# Binder Design Against a DUF3846 Domain-Containing Protein: An Annotated Walk-Through

The target is a DUF3846 domain-containing protein, possibly one domain of it: MTAVSILVIPADSAEAVRVESIEPGLEPFQKLVGGYIEQLPGRDAPGVSGYSWLAYVNEEGKLENLPVNERATAFMHSVGGIHDWDAINGAMFIIGEGDGEESDYADIPPQLLHFAGQSMDISIPA

The starting binder is a nanobody, with residues numbered sequentially along the chain: QVQLQESGGGLVQPGGSLRLSCAASGLTDNIRIMGWFRQAPGKEREFVAMIRRVKDRTDYADSVKGRFTISRDNGKNTVYLQMDSLKPEDTAVYYCAAKLLPSGSTREPELYDSWGQGTQVTVSS

A model of the two together, with the target as the first chain:
């Protein structure tokens, strides 16, 4: 198993959006979102194919009244990943998709990391 | 909420060729892997081939390597199985399947989330 870099977008605006290194797996993913995962497909962004990345959220975020994640919502709106009237509830993380040769997951594409910072109007520490 | 429809099955002589198609509809952006499985009478469903959305990476069962080719159209919602040098032992119902998560075994039918109804391939002299 190979650790990969992911972008973590906490729902609490007092917590920084950050890059983390994790070993992919169901248990680490569930800890990141605080429950069972829901997969959201990647979308095209400048210099990035939507096929190269995925997002994960808590599958019951709205039902469990998790807070609206303003930063994740802004990002998902910017790529057209959710309807304009919809929102992300709770934490979200973004991960690259692997081709299965060494890993099923990959580092977040660098150009996606840059675009995400722009869409959320923040600088993301490396 | 992915629906799959196979086509292209039929009766063919040994040594012949067929091309199967699988059209996906619904929430197709969620599909990370498309696969073909087959089931002969009295046998369990077995892996034939798969293709990943990422780089169109493929894998094949040993019994079909060199004879079968899986591919995907440019829109990425239709996959094909080109079957050449067909043998009587290839006779089976062929099923298209979609896997929504990229992780886990790609050869285990129970890890695939959506299935077509199947198309019969019969190789008979």
């Amino acid at each position: 198993m190979t650790a990969v870099s992911i972008l973590v977008i906490p729902a609490d605006s007092a917590e920084a959006v950050r890059v983390e290194s994790i070993e992919p797996g169901l248990e680490p993913f569930q800890k990141l979102v605080g429950g069972y995962i829901e997969q959201l497909p990647g979308r095209d962004a400048p210099g990035v194919s939507g096929y190269s990345w995925l997002a994960y959220v808590n599958e019951e975020g709205k039902l469990e009244n998790l807070p609206v994640n303003e930063r994740a919502t802004a990002f998902m709106h910017s790529v057209g990943g959710i309807h304009d009237w919809d929102a992300i509830n709770g934490a979200m993380f973004i991960i690259g998709e692997g081709d299965g040769e060494e890993s099923d997951y990959a580092d977040i594409p660098p150009q996606l990391l840059h675009f995400a910072g722009q869409s959320m109007d923040i600088s993301i520490p490396a | 909420q992915v629906q799959l429809q196979e086509s292209g099955g039929g009766l063919v002589q040994p040594g012949g060729s067929l091309r199967l198609s699988c059209a996906a509809s619904g929430l197709t952006d969620n599909i990370r892997i498309m696969g073909w499985f087959r089931q002969a009478p009295g046998k369990e469903r077995e892996f034939v081939a798969m293709i990943r959305r990422v780089k169109d990476r493929t894998d094949y069962a040993d019994s079909v390597k060199g004879r079968f080719t899986i591919s995907r159209d440019n829109g990425k919602n239709t996959v094909y199985l080109q079957m050449d040098s067909l043998k009587p032992e290839d006779t089976a119902v062929y099923y298209c399947a979609a896997k929504l998560l990229p992780s886990g075994s790609t050869r285990e039918p129970e890890l695939y989330d959506s299935w077509g109804q199947g198309t019969q391939v019969t190789v008979s002299s």

Every structure here is a computer model, and every binding effect is a prediction scored from such models, not a laboratory measurement.

## Step 1: V54H + R57H + L101Y

This step makes three substitutions in the starting design, two in CDR2 (V54H, R57H) and one in CDR3 (L101Y). The predicted effect is strongly negative, and the start remains the running best. In the start, binder V54 packs against target E97, G98 and D99, while R57 forms salt bridges with target D99 and E101. L101 makes only slight contact with target Q39 and Y56. With the three changes together, the model settles on no pose it trusts, so the new contacts cannot be read. One likely factor is R57H, since histidine is a weaker positive partner than arginine for two acids, but the substitutions are not separated.

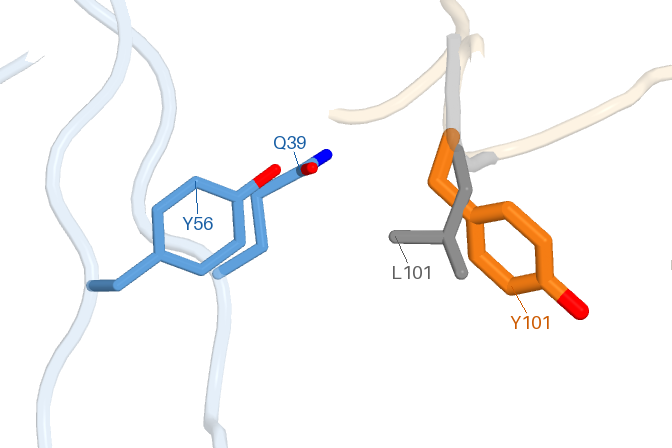
Binder L101Y near target Q39 and Y56, with the old side chain gray, the new one orange and target residues blue; the variant is laid onto the earlier design's pose. These views use one predicted model apiece and draw its polar contacts as dashes; the discussion ignores those that don't recur across predictions.

## Step 2: N30S + G104F

Here N30S in CDR1 is paired with G104F in CDR3. The pair is far inferior by the score, and the start is kept. N30 packs against target P41, and serine is a smaller polar residue that offers less surface there. G104 lies close to target D104 but has little contact with it. Phenylalanine puts a large aromatic ring where there was no side chain at all, and crowding is a plausible reason that the model no longer places the binder with confidence. Which of the two matters more is unknown.

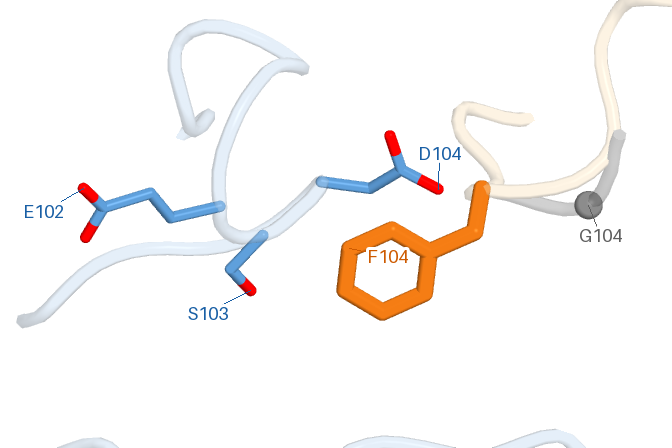
Binder G104F near target E102, S103 and D104.

## Step 3: D29P + R53G

D29P falls in CDR1 and R53G in CDR2. The calculation strongly disfavors the combination, so the running best does not change. D29 packs against target P41 and forms a salt bridge with target R43. Proline has no charge, so it cannot keep that salt bridge, which may be part of the cost. R53 has no steady contact with the target, so no direct interaction is obviously lost there. The interface is not confidently modelled after the change, and the two effects remain entangled.

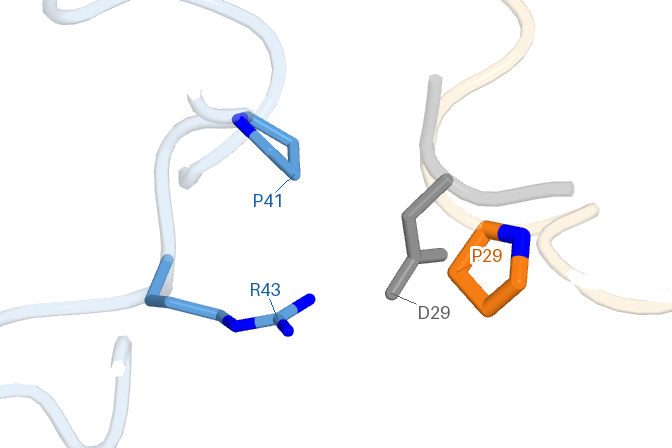
Binder D29P near target P41 and R43, with the variant laid onto the earlier design's pose.

## Step 4: D29L + V54S

Position 29 changes again, this time to leucine, alongside V54S in CDR2. The predicted effect is strongly negative, and the start is still the running best. D29L gives up the charge that pairs with target R43, though leucine could still pack against a neighbor such as P41. V54S replaces a nonpolar side chain resting on target E97, G98 and D99 with a smaller, polar one. Lost packing at position 54 is a reasonable suspicion, but without a reliable pose it stays a suspicion.

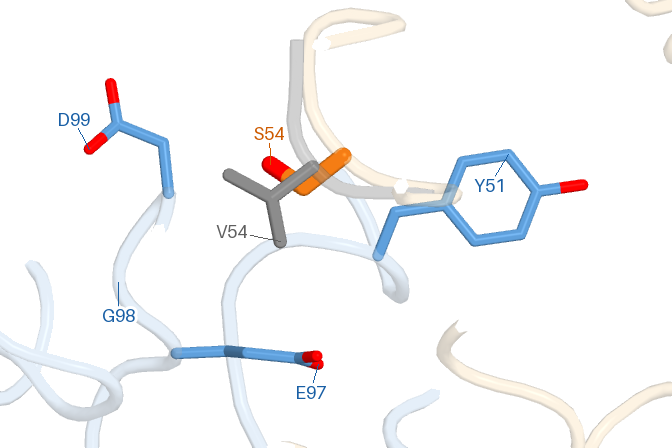
Binder V54S near target Y51, E97, G98 and D99, with the variant laid onto the earlier design's pose.

## Step 5: V54L + K55Y

Two neighbors in CDR2 change together: V54L and K55Y. By the score, the result is far inferior to the running best, which stays in place. V54 packs against target E97, G98 and D99, and leucine keeps the nonpolar character while adding bulk. K55 packs against target D99 and forms a salt bridge with it. Tyrosine is neutral at ordinary pH and cannot replace that charge pairing, which probably hurts. The extra size of L54 may also contribute, and the modelling gives no dependable arrangement that would settle the matter.

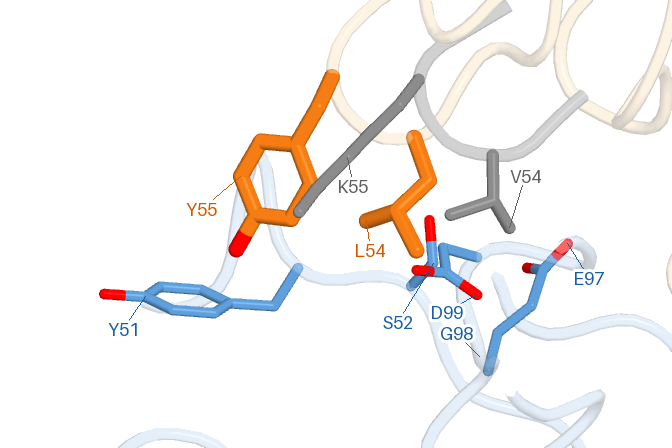
Binder V54L and K55Y near target Y51, S52, E97, G98 and D99.

## Step 6: R32E + R52S + S103A

This step touches all three binding loops: R32E in CDR1, R52S in CDR2 and S103A in CDR3. It is strongly disfavored by the calculation, and the start carries on. R32 packs against target L54 and pairs with target E97. R52 packs against target D99 and G100, hydrogen-bonds to the backbone of D99 and forms a salt bridge with target D104. S103 packs against target D104 and Y105. The likeliest problem is charge: R32E sets an acid near an acid, and R52S removes a positive group from an acidic area. No confident placement survives, and the share due to S103A is unknown.

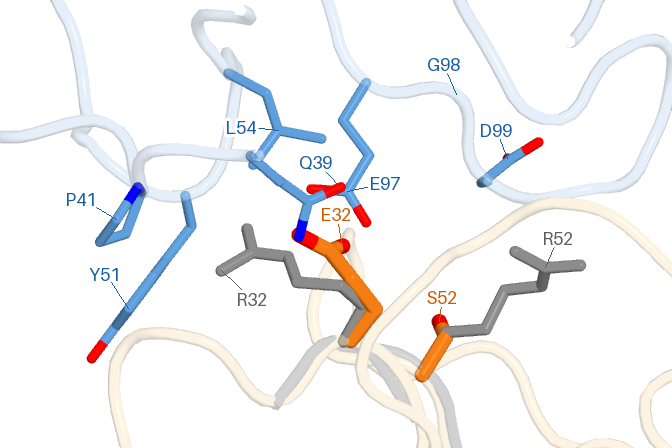
Binder R32E and R52S near target Q39, P41, Y51, L54, E97, G98 and D99, with the variant laid onto the earlier design's pose.

## Step 7: N30H + L101Y + P102N

N30H in CDR1 joins two CDR3 substitutions, L101Y and P102N. The predicted effect is strongly negative, leaving the start as the running best. N30 packs against target P41, and L101 lightly contacts target Q39 and Y56. P102 has the broadest contacts of the three, packing against target L54, E97 and Y105. Asparagine is polar and lacks proline's rigid ring, so it may suit that packing less well. The model again fails to commit to a binding pose, and no single change can be blamed.

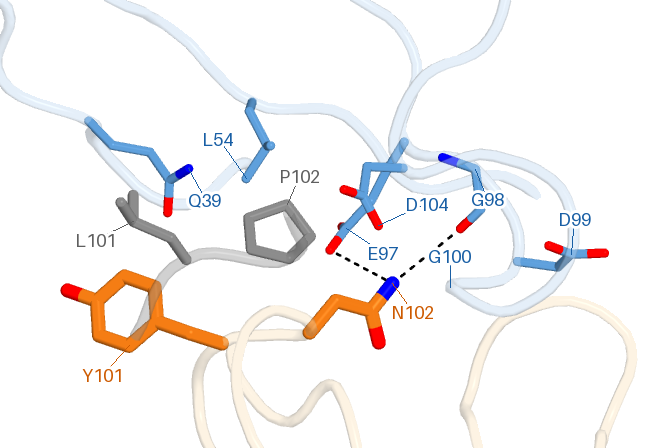
Binder L101Y and P102N near target Q39, L54, E97, G98, D99, G100 and D104.

## Step 8: D29L + S103H

D29L returns, now paired with S103H in CDR3. The predicted effect is positive, and both substitutions carry forward in a new running best. L29 loses the salt bridge to target R43 but packs against both P41 and R43. H103 packs against target Y105, while the contact S103 had with target D104 disappears. Elsewhere, binder L101 now packs against target Y56, and the backbone of binder G104 hydrogen-bonds to target D104. The larger, aromatic H103 may pack better against tyrosine than serine did, but the pair was tested only together. The result also shows that D29L does not prevent a confident pose in every context.

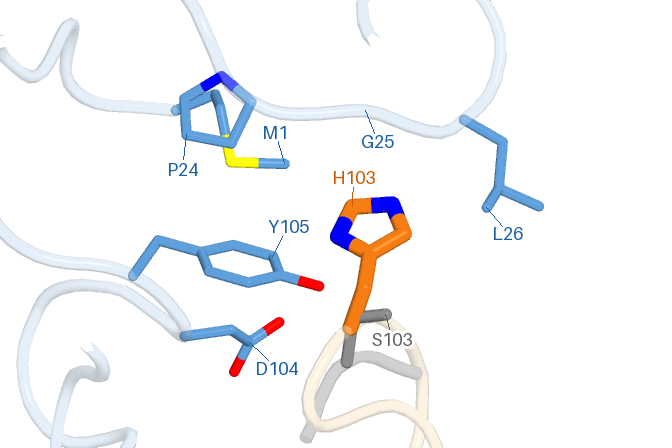
Binder S103H near target M1, P24, G25, L26, D104 and Y105.

## Step 9: L101F

A single CDR3 substitution, L101F, is made in the new running best. It is inferior by the score, plainly but not drastically, and L101 is retained. Both leucine and phenylalanine pack against target Q39 and Y56, and with F101 in place binder H103 even gains a hydrogen bond to target Y105. The listed contacts therefore do not explain the loss. Phenylalanine is larger and more rigid than leucine, so a less comfortable fit is possible, but that is only a guess.

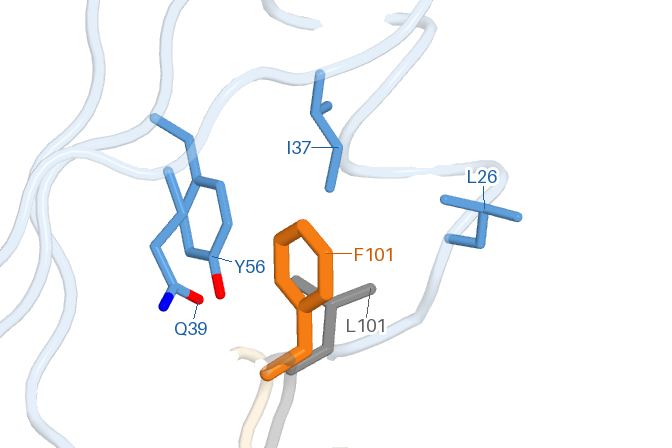
Binder L101F near target L26, I37, Q39 and Y56.

## Step 10: L29G + P102T

L29G in CDR1 is combined with P102T in CDR3. The calculation strongly disfavors the pair, and the running best keeps L29 and P102. L29 packs against target P41 and R43, and glycine has no side chain with which to do so. P102 packs against target L54, E97 and Y105, where threonine is more polar and lacks the proline ring. Lost packing on both sides is a sensible reading, although the absence of a trusted pose leaves it unconfirmed.

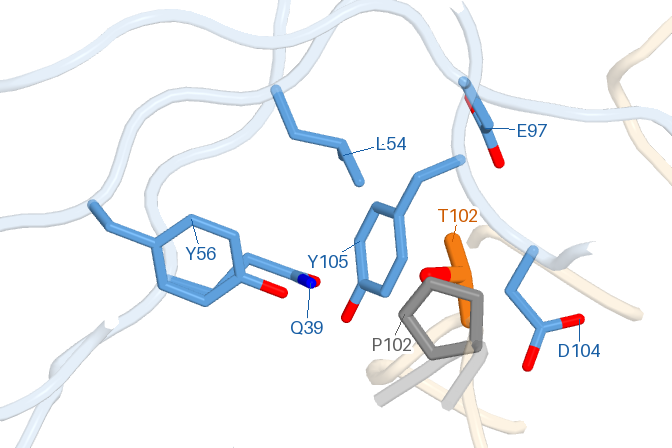
Binder P102T near target Q39, L54, Y56, E97, D104 and Y105.

## Step 11: R57D + L100M + L101M

R57D in CDR2 comes with two neighboring CDR3 substitutions, L100M and L101M. The predicted effect is strongly negative, so none is kept. R57 packs against target E101 and pairs with its charge; aspartate there would face an acid with another acid, and repulsion is a likely contributor. L100 hydrogen-bonds to target Q39 through its backbone, and L101 packs against target Q39 and Y56. Methionine is nonpolar like leucine, so these changes look milder, but this uncertain model cannot show whether they are harmless.

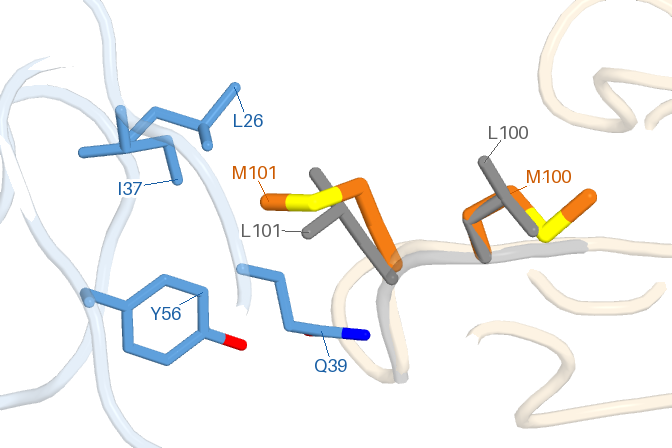
Binder L100M and L101M near target L26, I37, Q39 and Y56, with the variant laid onto the earlier design's pose.

## Step 12: G104I

G104I is a lone substitution in CDR3. By the score it is far inferior, and G104 stays. The backbone of G104 hydrogen-bonds to target D104. Isoleucine still has a backbone that could in principle make this bond, but it adds a bulky nonpolar side chain beside a charged residue. Poor tolerance of that bulk is the simplest inference, and here no second change shares the blame.

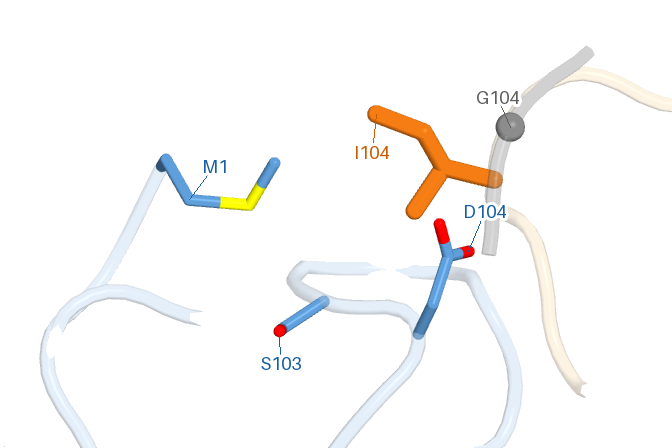
Binder G104I near target M1, S103 and D104, with the variant laid onto the earlier design's pose.

## Step 13: L101G

L101G is also tested alone. The predicted effect is strongly negative, and L101 is kept. Leucine packs against target Q39 and Y56, whereas glycine has no side chain to fill that space. Losing this nonpolar contact probably matters, and the model no longer finds a pose it can stand behind.

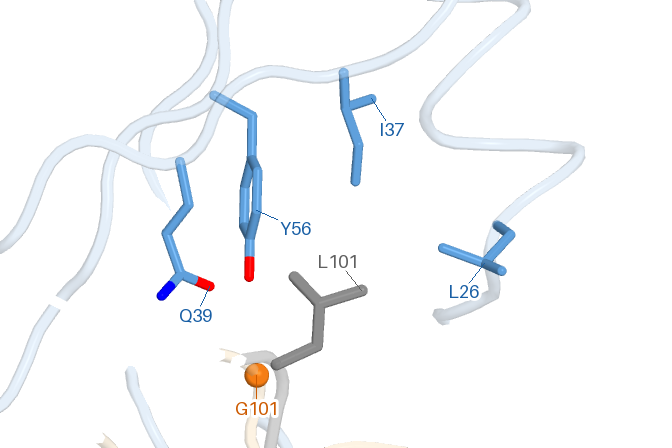
Binder L101G near target L26, I37, Q39 and Y56, with the variant laid onto the earlier design's pose.

## Step 14: R52N

In CDR2, R52N stands by itself. It is strongly disfavored by the calculation, and R52 remains. The arginine packs against target D99 and G100, hydrogen-bonds to the backbone of D99 and forms a salt bridge with target D104. Asparagine can still hydrogen-bond, but it is shorter and uncharged, so it cannot supply the salt bridge. That loss is the most likely reason confidence in the interface collapses.

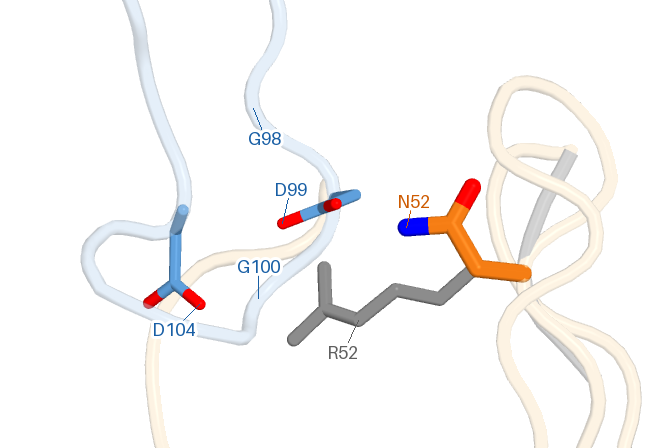
Binder R52N near target G98, D99, G100 and D104, with the variant laid onto the earlier design's pose.

## Step 15: L29Y + L100D + G104Y

Three substitutions arrive together: L29Y in CDR1, with L100D and G104Y in CDR3. The predicted effect is strongly negative, and the running best is unchanged. L29 packs against target P41 and R43. L100 and G104 use their backbones to hydrogen-bond to target Q39 and D104, respectively. The changes add an aromatic ring at 29, a charge at 100 and a bulky ring at 104. Bulk at 104 is a plausible source of trouble, but the three are not separated and no reliable pose emerges.

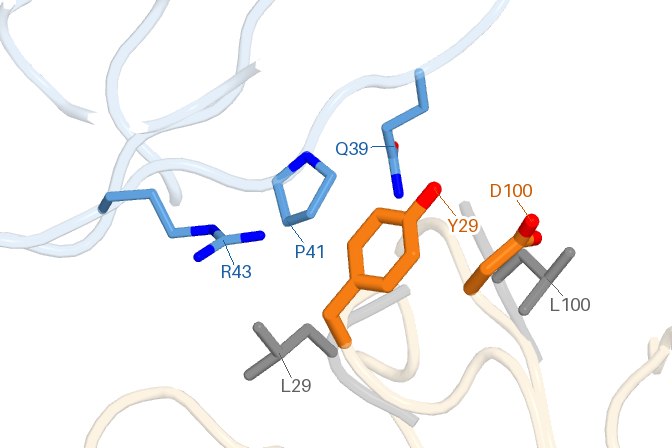
Binder L29Y and L100D near target Q39, P41 and R43, with the variant laid onto the earlier design's pose.

## Step 16: L29D + L100I + H103Y

L29D restores the starting residue in CDR1, while L100I and H103Y alter CDR3. The combination is superior by the score, and all three substitutions enter the running best. D29 packs against target P41 and R43 and regains the salt bridge with R43. I100 preserves the backbone hydrogen bond to target Q39. Y103 still packs against target Y105 and now also reaches G25 and L26. The recovered charge pairing and wider packing may both help, but the credit cannot be divided among the three.

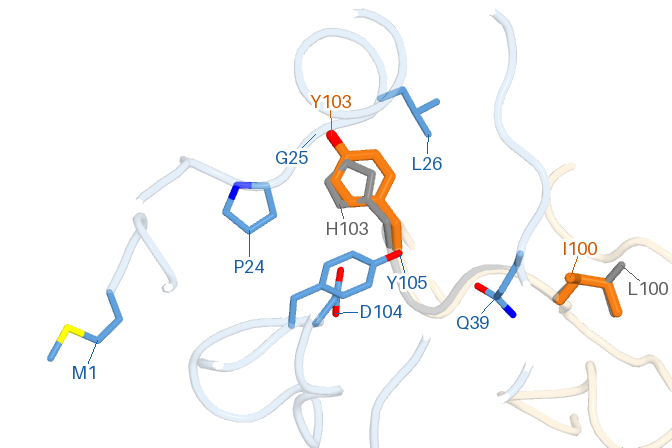
Binder L100I and H103Y near target M1, P24, G25, L26, Q39, D104 and Y105.

## Step 17: P102L

Only P102 changes here, to leucine. The predicted effect is strongly negative, and proline is kept. P102 packs against target L54 and Y105. L102 actually touches more: it packs against target L54, E97, D104 and Y105, and its backbone hydrogen-bonds to target Q39. Meanwhile, binder D29 loses its packing on target P41, L101 on Y56 and Y103 on Y105. The local gains seem not to repay these losses, perhaps because leucine is more flexible than proline.

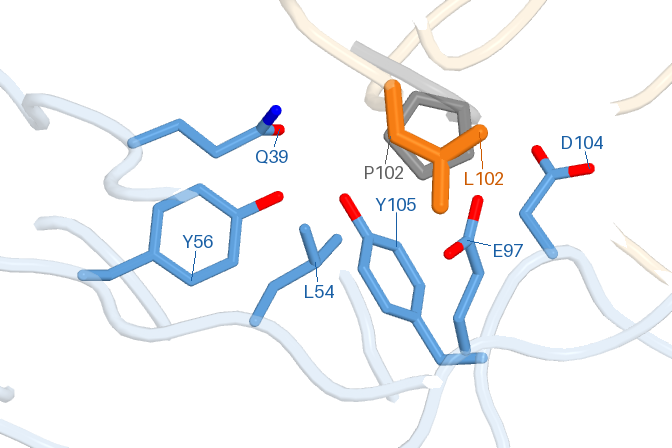
Binder P102L near target Q39, L54, Y56, E97, D104 and Y105.

## Step 18: Y103M

Y103M changes one residue in CDR3. It is favored by the calculation and becomes the new running best. Y103 packs against target G25, L26 and Y105; M103 keeps all three and adds F29. Methionine is nonpolar and flexible, which plausibly suits L26 and F29. Binder N30 also gains packing on target P41 and hydrogen bonds to Q39, both to its side chain and to its backbone. Because this substitution is tested alone, the predicted improvement belongs to it, including any indirect effect on N30.

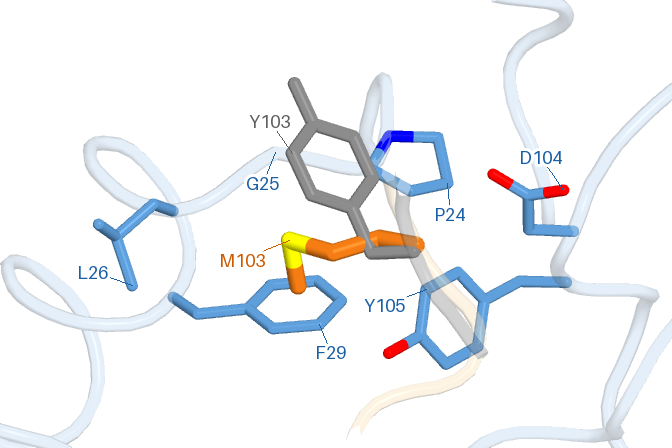
Binder Y103M near target P24, G25, L26, F29, D104 and Y105.

## The overall best

The design from step 18 is the overall best, and its predicted binding is far better than the start's. It differs from the start at only two positions, L100I and S103M, because D29 was replaced and then restored. Its sequence is: QVQLQESGGGLVQPGGSLRLSCAASGLTDNIRIMGWFRQAPGKEREFVAMIRRVKDRTDYADSVKGRFTISRDNGKNTVYLQMDSLKPEDTAVYYCAAKILPMGSTREPELYDSWGQGTQVTVSS

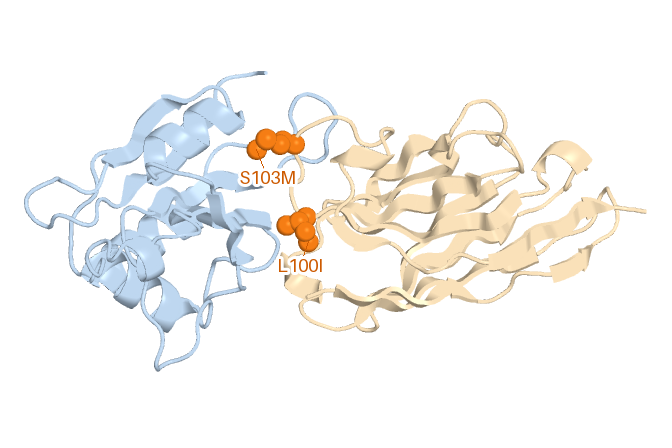
The whole final complex, with the target pale blue, the binder pale orange and the side chains that differ from the start shown as orange spheres.

## What this target wants from a binder

The predictions favor positive charge against the target's acidic stretch, E97, D99, E101 and D104. Binder R32, R52, K55 and R57 supply it. The evidence is firmest for R52, whose replacement by asparagine fails alone. Swaps at the other three fail only in combinations, but neutral or acidic residues there look risky. V54 sits among these contacts, and none of its replacements (histidine, serine or leucine) appears in a favored design, though each was tested with other changes.

On the other side of the interface, the predictions favor an acid at position 29 to pair with target R43, although leucine also appears in one improved design. N30 is best left as asparagine, with the caution that its replacements were never tested alone.

In CDR3, position 101 favors leucine: phenylalanine is worse and glycine far worse. Position 102 favors proline, since leucine alone is strongly disfavored despite its added contacts. Position 104 favors glycine, with isoleucine clearly disfavored and larger aromatics failing in combinations. Position 100 contributes a backbone hydrogen bond to target Q39, and isoleucine is compatible with it. Position 103 favors a sizeable side chain that can pack against target G25, L26, F29 and Y105, with methionine the best found.

The things to avoid, then, are acids facing the acidic stretch, bulk at 104, and a missing side chain at 101. A substitution that adds contacts locally should also be checked for what it loosens elsewhere.